# Fitting an antibody to a polar, loop-rich site

A surface made largely of charged and polar loops poses a chemical problem: water already suits it, so a binder must replace the hydrogen bonds it displaces while making use of the few nonpolar side chains on offer. Here such a site lies on an Arm DNA-binding domain-containing protein from Bacteroidales, and the binder is an antibody Fv. All structures and outcomes come from a computer model, and none is measured.

Target sequence: MATIKVKFRASSVEMKEGSLYYQVIHNRLARQVHTGYKLFPSEWDAGISEIVMDSGTEGGRRNYLLSVKTALAENLSRLRSIIAQQGCF

Starting binder: VH: QVQLQQSGAEVKKPGESLKISCEASGYTFTDNFIGWVRQMPGKGLEWMGIINPSNSDTRYSPPFQGQVTITADRSITTAYLEWSSLKASDTAMYYCARLESPRKPTGLDPWGQGTLVTVSS VL: DIQMTQSPDSLAVSLGERATINCESSQTLLDDDDGKNYLAWYQQKPGQPPKLLISWASTRASGVPDRFSGSGSGTSFTLTISSLQAEDVAVYYCQQLFKTPATFGQGTRLEIK

Backbone model:
Amino acid sequence: MATIKVKFRASSVEMKEGSLYYQVIHNRLARQVHTGYKLFPSEWDAGISEIVMDSGTEGGRRNYLLSVKTALAENLSRLRSIIAQQGCF
Amino acid sequence: QVQLQQSGAEVKKPGESLKISCEASGYTFTDNFIGWVRQMPGKGLEWMGIINPSNSDTRYSPPFQGQVTITADRSITTAYLEWSSLKASDTAMYYCARLESPRKPTGLDPWGQGTLVTVSS
Amino acid sequence: DIQMTQSPDSLAVSLGERATINCESSQTLLDDDDGKNYLAWYQQKPGQPPKLLISWASTRASGVPDRFSGSGSGTSFTLTISSLQAEDVAVYYCQQLFKTPATFGQGTRLEIK
């Protein structure tokens, strides 16, 4: 069975955004798939694997974070469906 | 035009509180970080700390941790630097500055005009 | 914390001549992911706030004359003024933006000889 999780890797540059990626584990092999999305560490909760936003967040950053949150949910659901179809075999 | 306008010079006595301001204009306030820099008379630049106005995440240089408080008010696009109890050694020029290009930090641009704080008996 | 050391502490250079200021960091400022060095240079004239000159070790900020150039990588960086002008008399600072605290060098005072 393959499992897919959303992971975050902070940049070595502390004030630079880090990267979101999918971790796909199949038969004890792990593969990372880049999402192209970037976050600051403060925008990620590793304990629940979710994007976090201050309720007062405004402007383009808020719109970006919402779009990433939506895209991650859609892409993850799509990937899990593909894997489930193949895993039934 | 991107501008940072700081509050005026202050003359204070030791033990008094102080809150100085840095009003941002000409850009979306929550898109960039605001940093504070101290320059003691005749001395170089010291990084004090930085705030992300979008979520109030704040980082301090160790000498300033617990000595000052950096805050931001998104409704009036203003950052603040606050002392609860000033010391004579707090006499300095204080600058706010915007961290340009927050996805890839480039440097501090623009800078506020500075706020001179004088603390003497 | 990343220490930033400039050399020299001061220098005097004749008008039209080359001025060279060095900055050394206690650890690398190169991000292997994007190939950029997270170092900035600033100019501060008396009674004025600092002004950004160079980003990412070598990229001139908008409006900065092309006689100013930055170079270097890793832990060693140089600001060069190819032909010194009278208005270039100032104190120059490097700053690392790799880690918080985003430390400055101690400054280099440039005067006309």

Numbering runs sequentially along each chain, without an antibody numbering scheme. Binder residues are marked heavy or light. Each round is compared with the reference, the best design so far.

## 1. Heavy Arg103→Ser

Heavy Arg103→Ser, in CDR-H3, is predicted to be harmless but no improvement. Arginine forms a salt bridge with target Glu17 while sitting near the like charge of target Arg61; serine only grazes the target. Losing an attraction and a repulsion together may even out, and the starting design remains the reference.

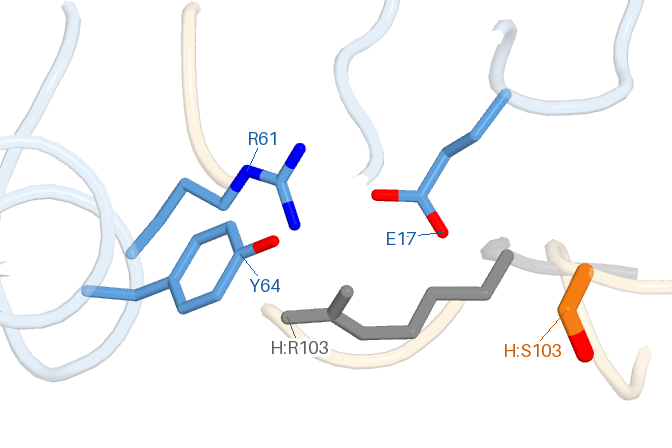
Heavy Arg103→Ser, with the old side chain gray, the new one orange, and target Glu17, Arg61 and Tyr64 blue. Here and below, any dashes link polar atoms that lie close in one sampled model; the description keeps to bonds found in a majority of the models.

## 2. Heavy Asp31→Ile and Ser54→Thr

Together, heavy Asp31→Ile and Ser54→Thr are predicted to be neutral. Heavy position 31, in CDR-H1, makes no lasting contact either way. In CDR-H2, serine merely brushes target Thr57, whereas threonine forms a backbone hydrogen bond with target Glu58 and rests against target Arg61. The added contacts bring no net gain, and neither substitution is kept.

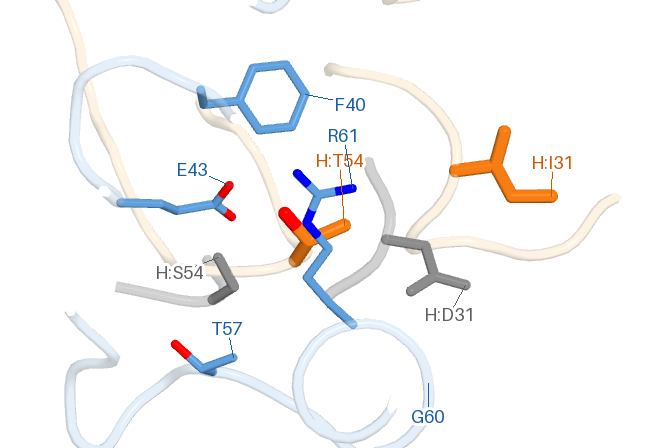
Heavy Ser54→Thr and Asp31→Ile, with target Phe40, Glu43, Thr57, Gly60 and Arg61.

## 3. Light Phe98→Trp

In CDR-L3, light Phe98→Trp is predicted to be harmful. Tryptophan keeps phenylalanine's contacts with target Ser12, Val13 and Glu14 and adds hydrogen bonds to the target backbone. However, heavy Phe33 and Leu99 both lose their packing against target Met15, so the larger ring may disturb how that methionine sits. Phenylalanine stays.

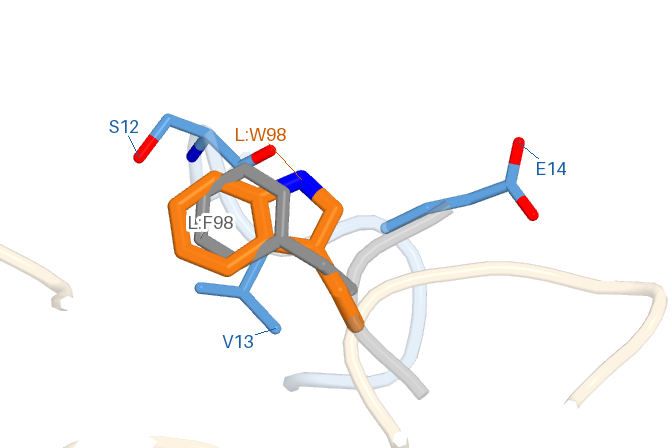
Light Phe98→Trp, with target Ser12, Val13 and Glu14.

## 4. Heavy Phe33→Leu

Heavy Phe33→Leu, in CDR-H1, is predicted to be harmless. The ring lies against target Met15 and Phe40, while leucine reaches only the methionine. A smaller hydrophobic group apparently suffices in this setting, but it offers no advantage and is not adopted.

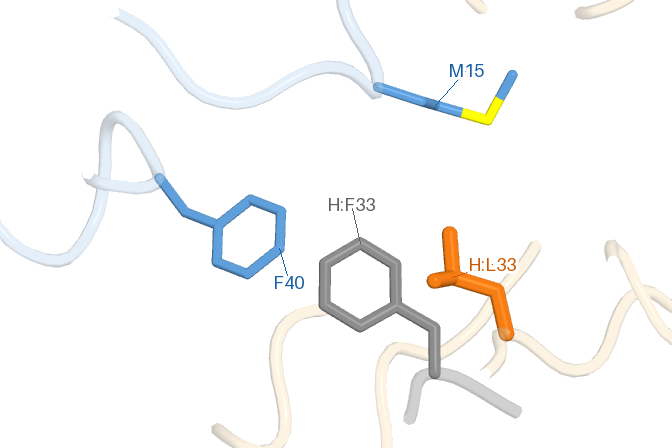
Heavy Phe33→Leu, with target Met15 and Phe40.

## 5. Heavy Asp57→His

The prediction for heavy Asp57→His, in CDR-H2, is neutral. Both side chains rest against target Ser42, suggesting that this contact does not need a negative charge. The reference is unchanged.

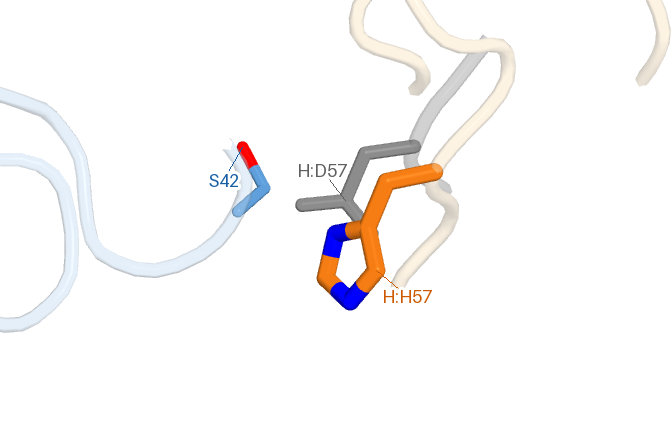
Heavy Asp57→His, with target Ser42.

## 6. Light Thr100→Lys

Light Thr100→Lys, in CDR-L3, is predicted to be very harmful. Threonine hydrogen-bonds to target Glu14 through both backbone and side chain and nestles against target Glu14 and Met15. Lysine might seem a natural partner for glutamate, but the complex can no longer be placed reliably, so its contacts are unknown. Threonine stays, its short side chain probably suiting a close fit.

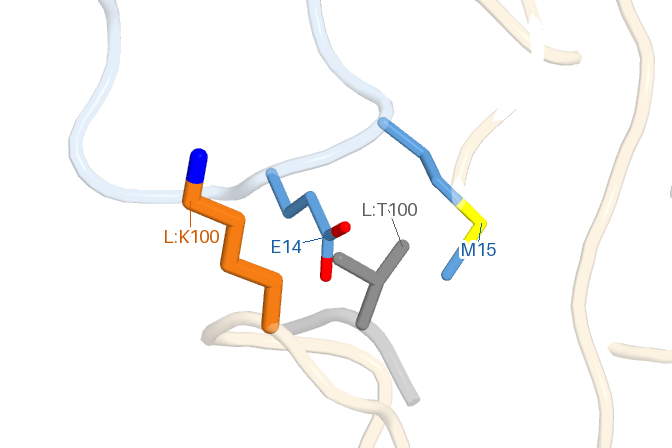
Light Thr100→Lys, with target Glu14 and Met15.

## 7. Heavy Ser54→Lys and light Phe98→Lys

Heavy Ser54→Lys with light Phe98→Lys is predicted to be helpful, and the pair enters the reference. Heavy Lys54 gains a backbone hydrogen bond with target Glu58 and lies against target Arg61 despite their like charges. Light Lys98 preserves the ring's packing against target Ser12 and Val13 and the backbone bond to target Glu14. Meanwhile, heavy Arg103 loses its packing against target Glu17 and its closeness to target Arg61. Neither substitution can be credited alone, especially as heavy Thr54 makes similar contacts in round 2 without a net gain.

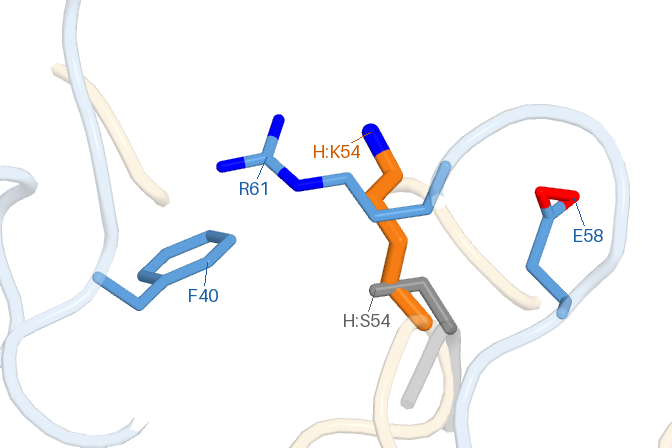
Heavy Ser54→Lys, with the old binder laid onto the new pose and target Phe40, Glu58 and Arg61 drawn.

## 8. Heavy Phe33→Leu

On the new reference, heavy Phe33→Leu is predicted to be severely harmful and is rejected. As in round 4, leucine keeps target Met15 and loses target Phe40, so these contacts do not explain the different outcome. A substitution's effect can depend on what has changed elsewhere.

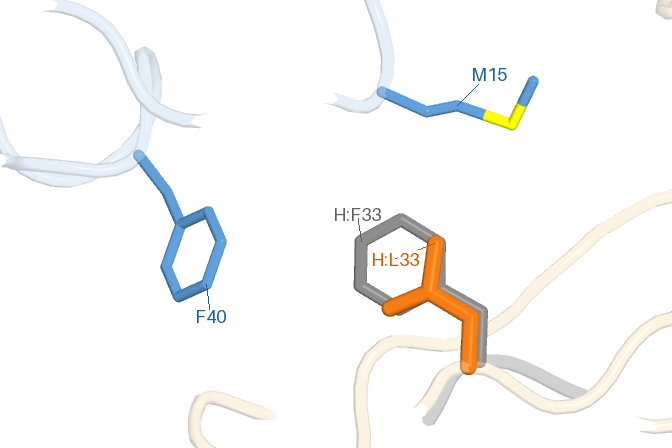
Heavy Phe33→Leu, with target Met15 and Phe40.

## 9. Heavy Ser56→Arg and light Ala102→Tyr

Combining heavy Ser56→Arg with light Ala102→Tyr is predicted to be very harmful. The CDR-H2 serine sits against target Gly56 and hydrogen-bonds to its backbone; arginine finds no stable partner. Light position 102, in CDR-L3, only skims target Met15 either way. The pose shifts: heavy Arg103 replaces heavy Phe33 against target Phe40, and heavy Lys54 loses its bond to target Glu58 and its packing against target Arg61. Either bulky newcomer could be responsible, and both are dropped.

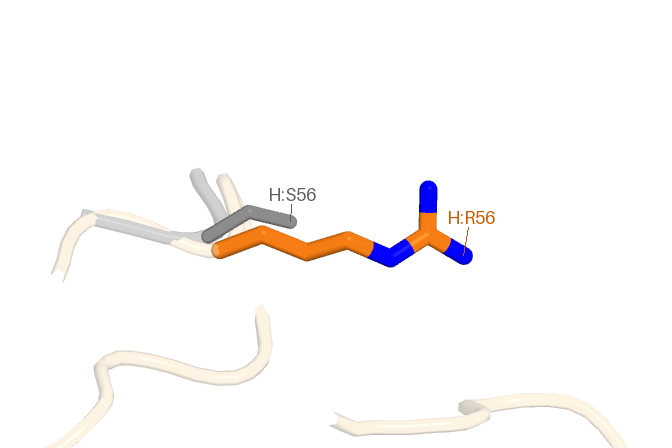
Heavy Ser56→Arg, with the old binder laid onto the new pose and no target residue near enough to draw.

## 10. Heavy Asn55→Asp

Heavy Asn55→Asp, in CDR-H2, is predicted to be strongly harmful. Asparagine hydrogen-bonds to target Glu43. Aspartate bonds to target Ser42 instead and puts a negative charge beside that glutamate, while heavy Lys54 and Ser56 lose their bonds to the target backbone. Since the side chain's shape hardly changes, repulsion is the likely cause. Asparagine is retained.

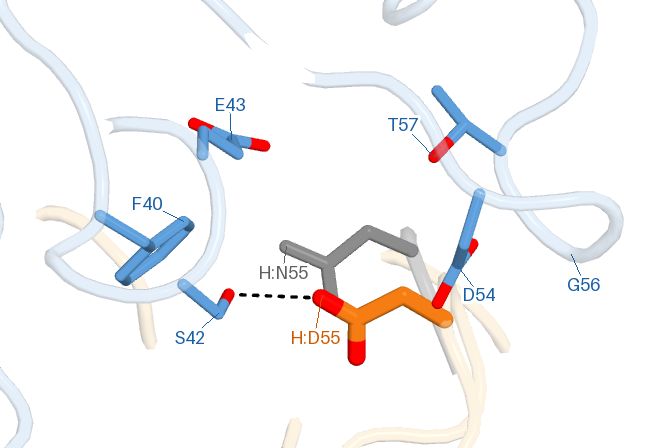
Heavy Asn55→Asp, with target Phe40, Ser42, Glu43, Asp54, Gly56 and Thr57.

## 11. Heavy Arg103→Glu

Heavy Arg103→Glu is predicted to be helpful and joins the reference. Both side chains only graze target Lys16, so direct contacts do not account for the gain. A negative charge may suit that lysine at longer range. Serine's neutral result in round 1 comes from a different setting, where arginine has a salt bridge to lose.

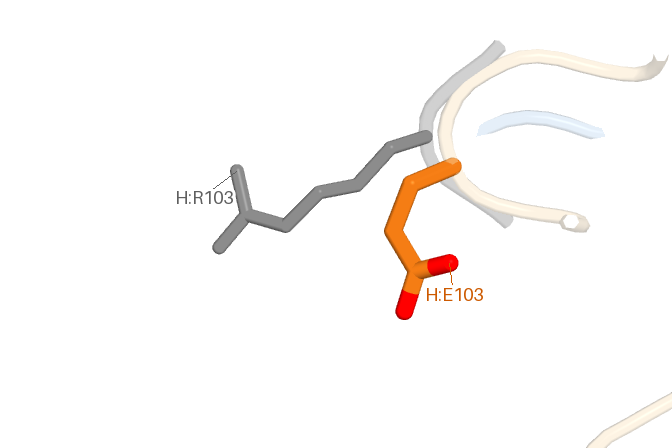
Heavy Arg103→Glu, with no target residue near enough to draw.

## 12. Heavy Asn52→Leu

In CDR-H2, heavy Asn52→Leu is predicted to be harmful. Leucine presses against target Phe40, which asparagine scarcely reaches, and new contacts appear elsewhere. Yet heavy Asn55 loses its hydrogen bond to target Ser42, and heavy Pro105 its packing against target Val13. The rearrangement may cost more than the new packing returns, and asparagine stays.

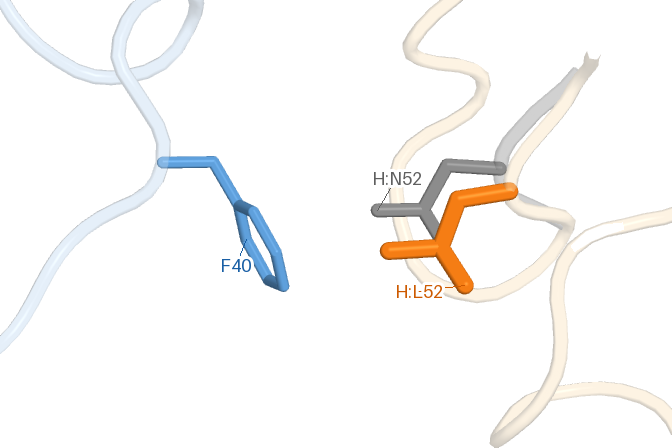
Heavy Asn52→Leu, with target Phe40.

## 13. Light Tyr38→Phe

Light Tyr38→Phe, in CDR-L1, is predicted to be harmless, with no gain to carry forward. The ring still covers target Val13, but the hydroxyl's hydrogen bond to target Lys16 disappears, as does the salt bridge from light Asp31 to that lysine. The ring seems to matter more than the hydroxyl.

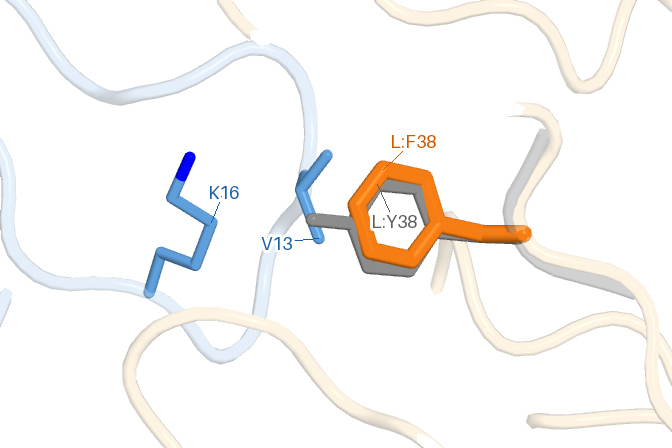
Light Tyr38→Phe, with target Val13 and Lys16.

## 14. Heavy Phe33→Tyr and Lys54→Gln

The pairing of heavy Phe33→Tyr and Lys54→Gln is predicted to be neutral. Tyrosine stays against target Met15 and hydrogen-bonds to its backbone, but loses target Phe40. Glutamine preserves lysine's contacts with target Glu58 and Arg61 and adds a hydrogen bond to the arginine. Gains may offset losses, though the two effects cannot be separated. The reference stands.

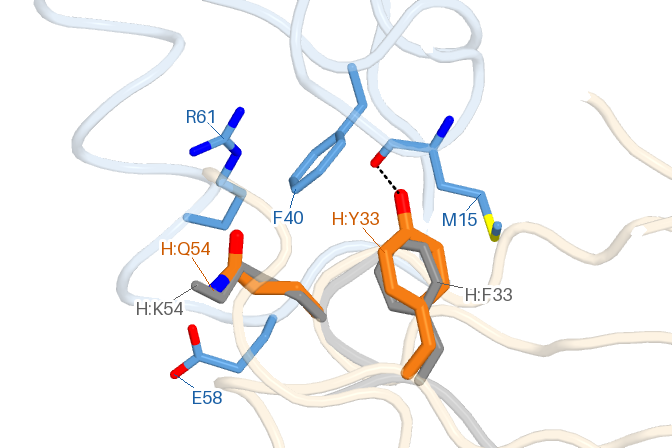
Heavy Lys54→Gln and Phe33→Tyr, with target Met15, Phe40, Glu58 and Arg61.

## 15. Light Lys99→Asn

Light Lys99→Asn, in CDR-L3, is predicted to make little difference and is not kept. Lysine hydrogen-bonds to the backbone of target Ser12 and lies along target Glu14; asparagine hardly reaches either. Those contacts may be dispensable, or offset by new packing of heavy Pro102 against target Phe40.

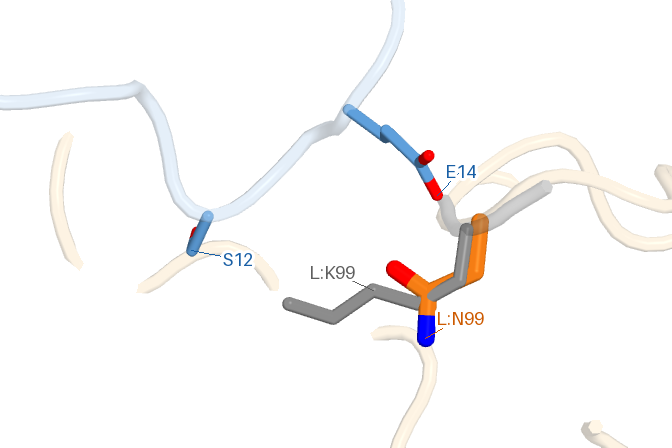
Light Lys99→Asn, with target Ser12 and Glu14.

## 16. Light Asp34→Tyr

The CDR-L1 substitution light Asp34→Tyr is predicted to be harmful. A salt bridge with target Lys16 gives way to simple packing against it. An uncharged ring is probably a poor replacement for the countercharge, and aspartate remains.

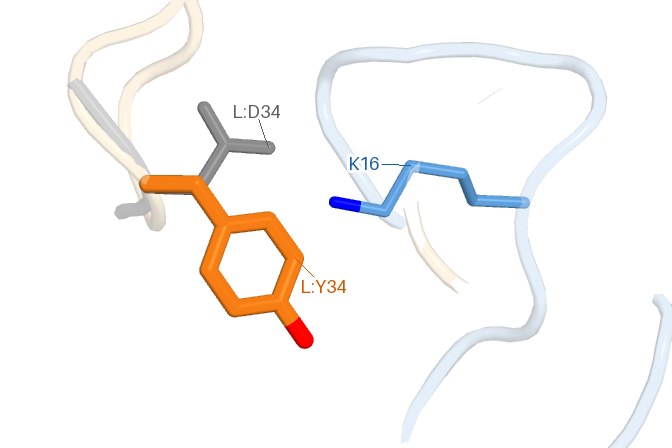
Light Asp34→Tyr, with target Lys16.

## 17. Heavy Leu99→Gln

Heavy Leu99→Gln, in CDR-H3, is predicted to be harmful and is discarded. Leucine sits against target Met15, while glutamine makes no lasting contact. Light Lys99 also loses its packing against target Glu14. Although heavy Ile50 now reaches the methionine, that nonpolar side chain seems to need a hydrophobic partner at heavy position 99.

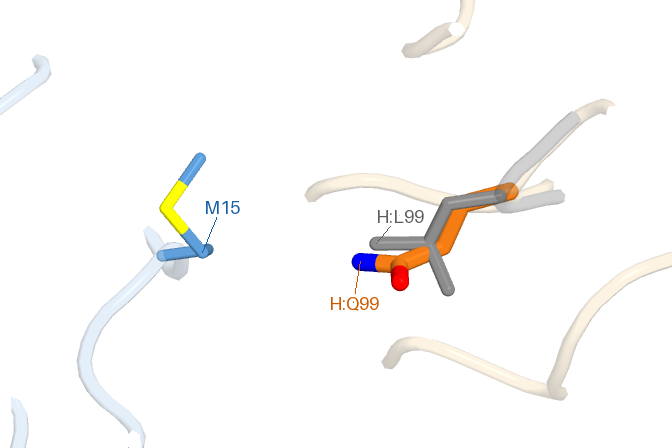
Heavy Leu99→Gln, with target Met15.

## 18. Heavy Asn52→Val

Heavy Asn52→Val is predicted to be very harmful. Like leucine, valine turns a glancing touch on target Phe40 into packing. Heavy Trp47 and Ile50 also gain target Met15, and heavy Arg59 bonds to the backbone of target Glu14. These gains leave the outcome unexplained. Asparagine, which stays, may support the shape of CDR-H2 in a way neither hydrophobic replacement can.

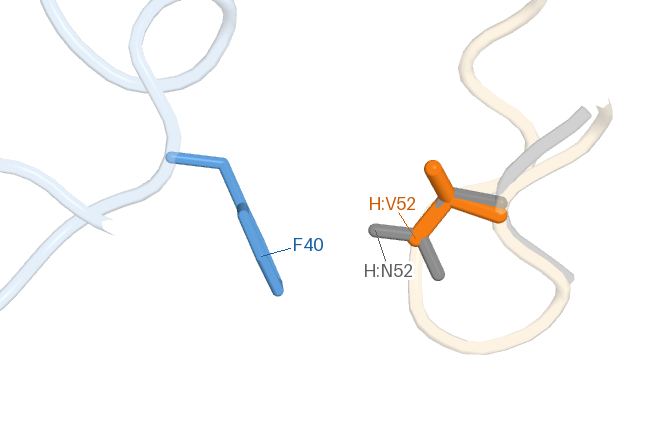
Heavy Asn52→Val, with target Phe40.

## The resulting design

The best design is the reference from round 11, carrying heavy Ser54→Lys, heavy Arg103→Glu and light Phe98→Lys. It is predicted to bind far better than the start, with moderate confidence in its modelled interface.

Final binder: VH: QVQLQQSGAEVKKPGESLKISCEASGYTFTDNFIGWVRQMPGKGLEWMGIINPKNSDTRYSPPFQGQVTITADRSITTAYLEWSSLKASDTAMYYCARLESPEKPTGLDPWGQGTLVTVSS VL: DIQMTQSPDSLAVSLGERATINCESSQTLLDDDDGKNYLAWYQQKPGQPPKLLISWASTRASGVPDRFSGSGSGTSFTLTISSLQAEDVAVYYCQQLKKTPATFGQGTRLEIK

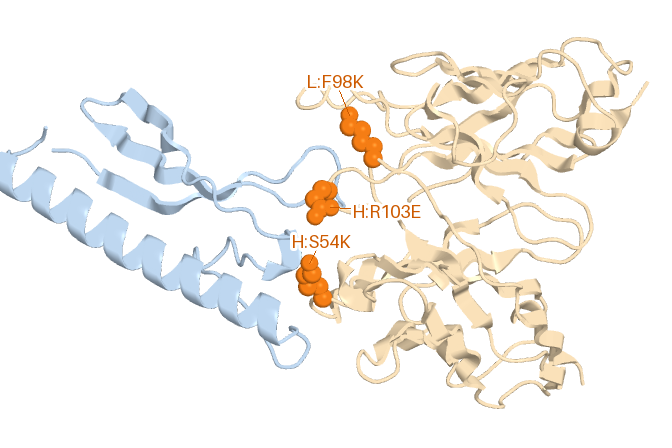
The final complex, with the target pale blue, the binder pale orange and the changed side chains as orange spheres.

## What this target wants

The predictions favor nonpolar packing around target Met15, with leucine at heavy 99 and, in the final setting, an aromatic ring at heavy 33. Around that center they favor compact polar partners: light Thr100 for target Glu14, light Asp34 for target Lys16, uncharged heavy Asn55 for target Ser42 and Glu43, and probably heavy Ser56 for the backbone of target Gly56. They also favor glutamate over arginine at heavy 103, and lysines at heavy 54 and light 98 as a pair.

They disfavor a negative charge beside target Glu43, lysine at light 100, tryptophan at light 98, and leucine or valine in place of heavy Asn52. On this surface, extra contacts alone are a poor guide to better predicted binding.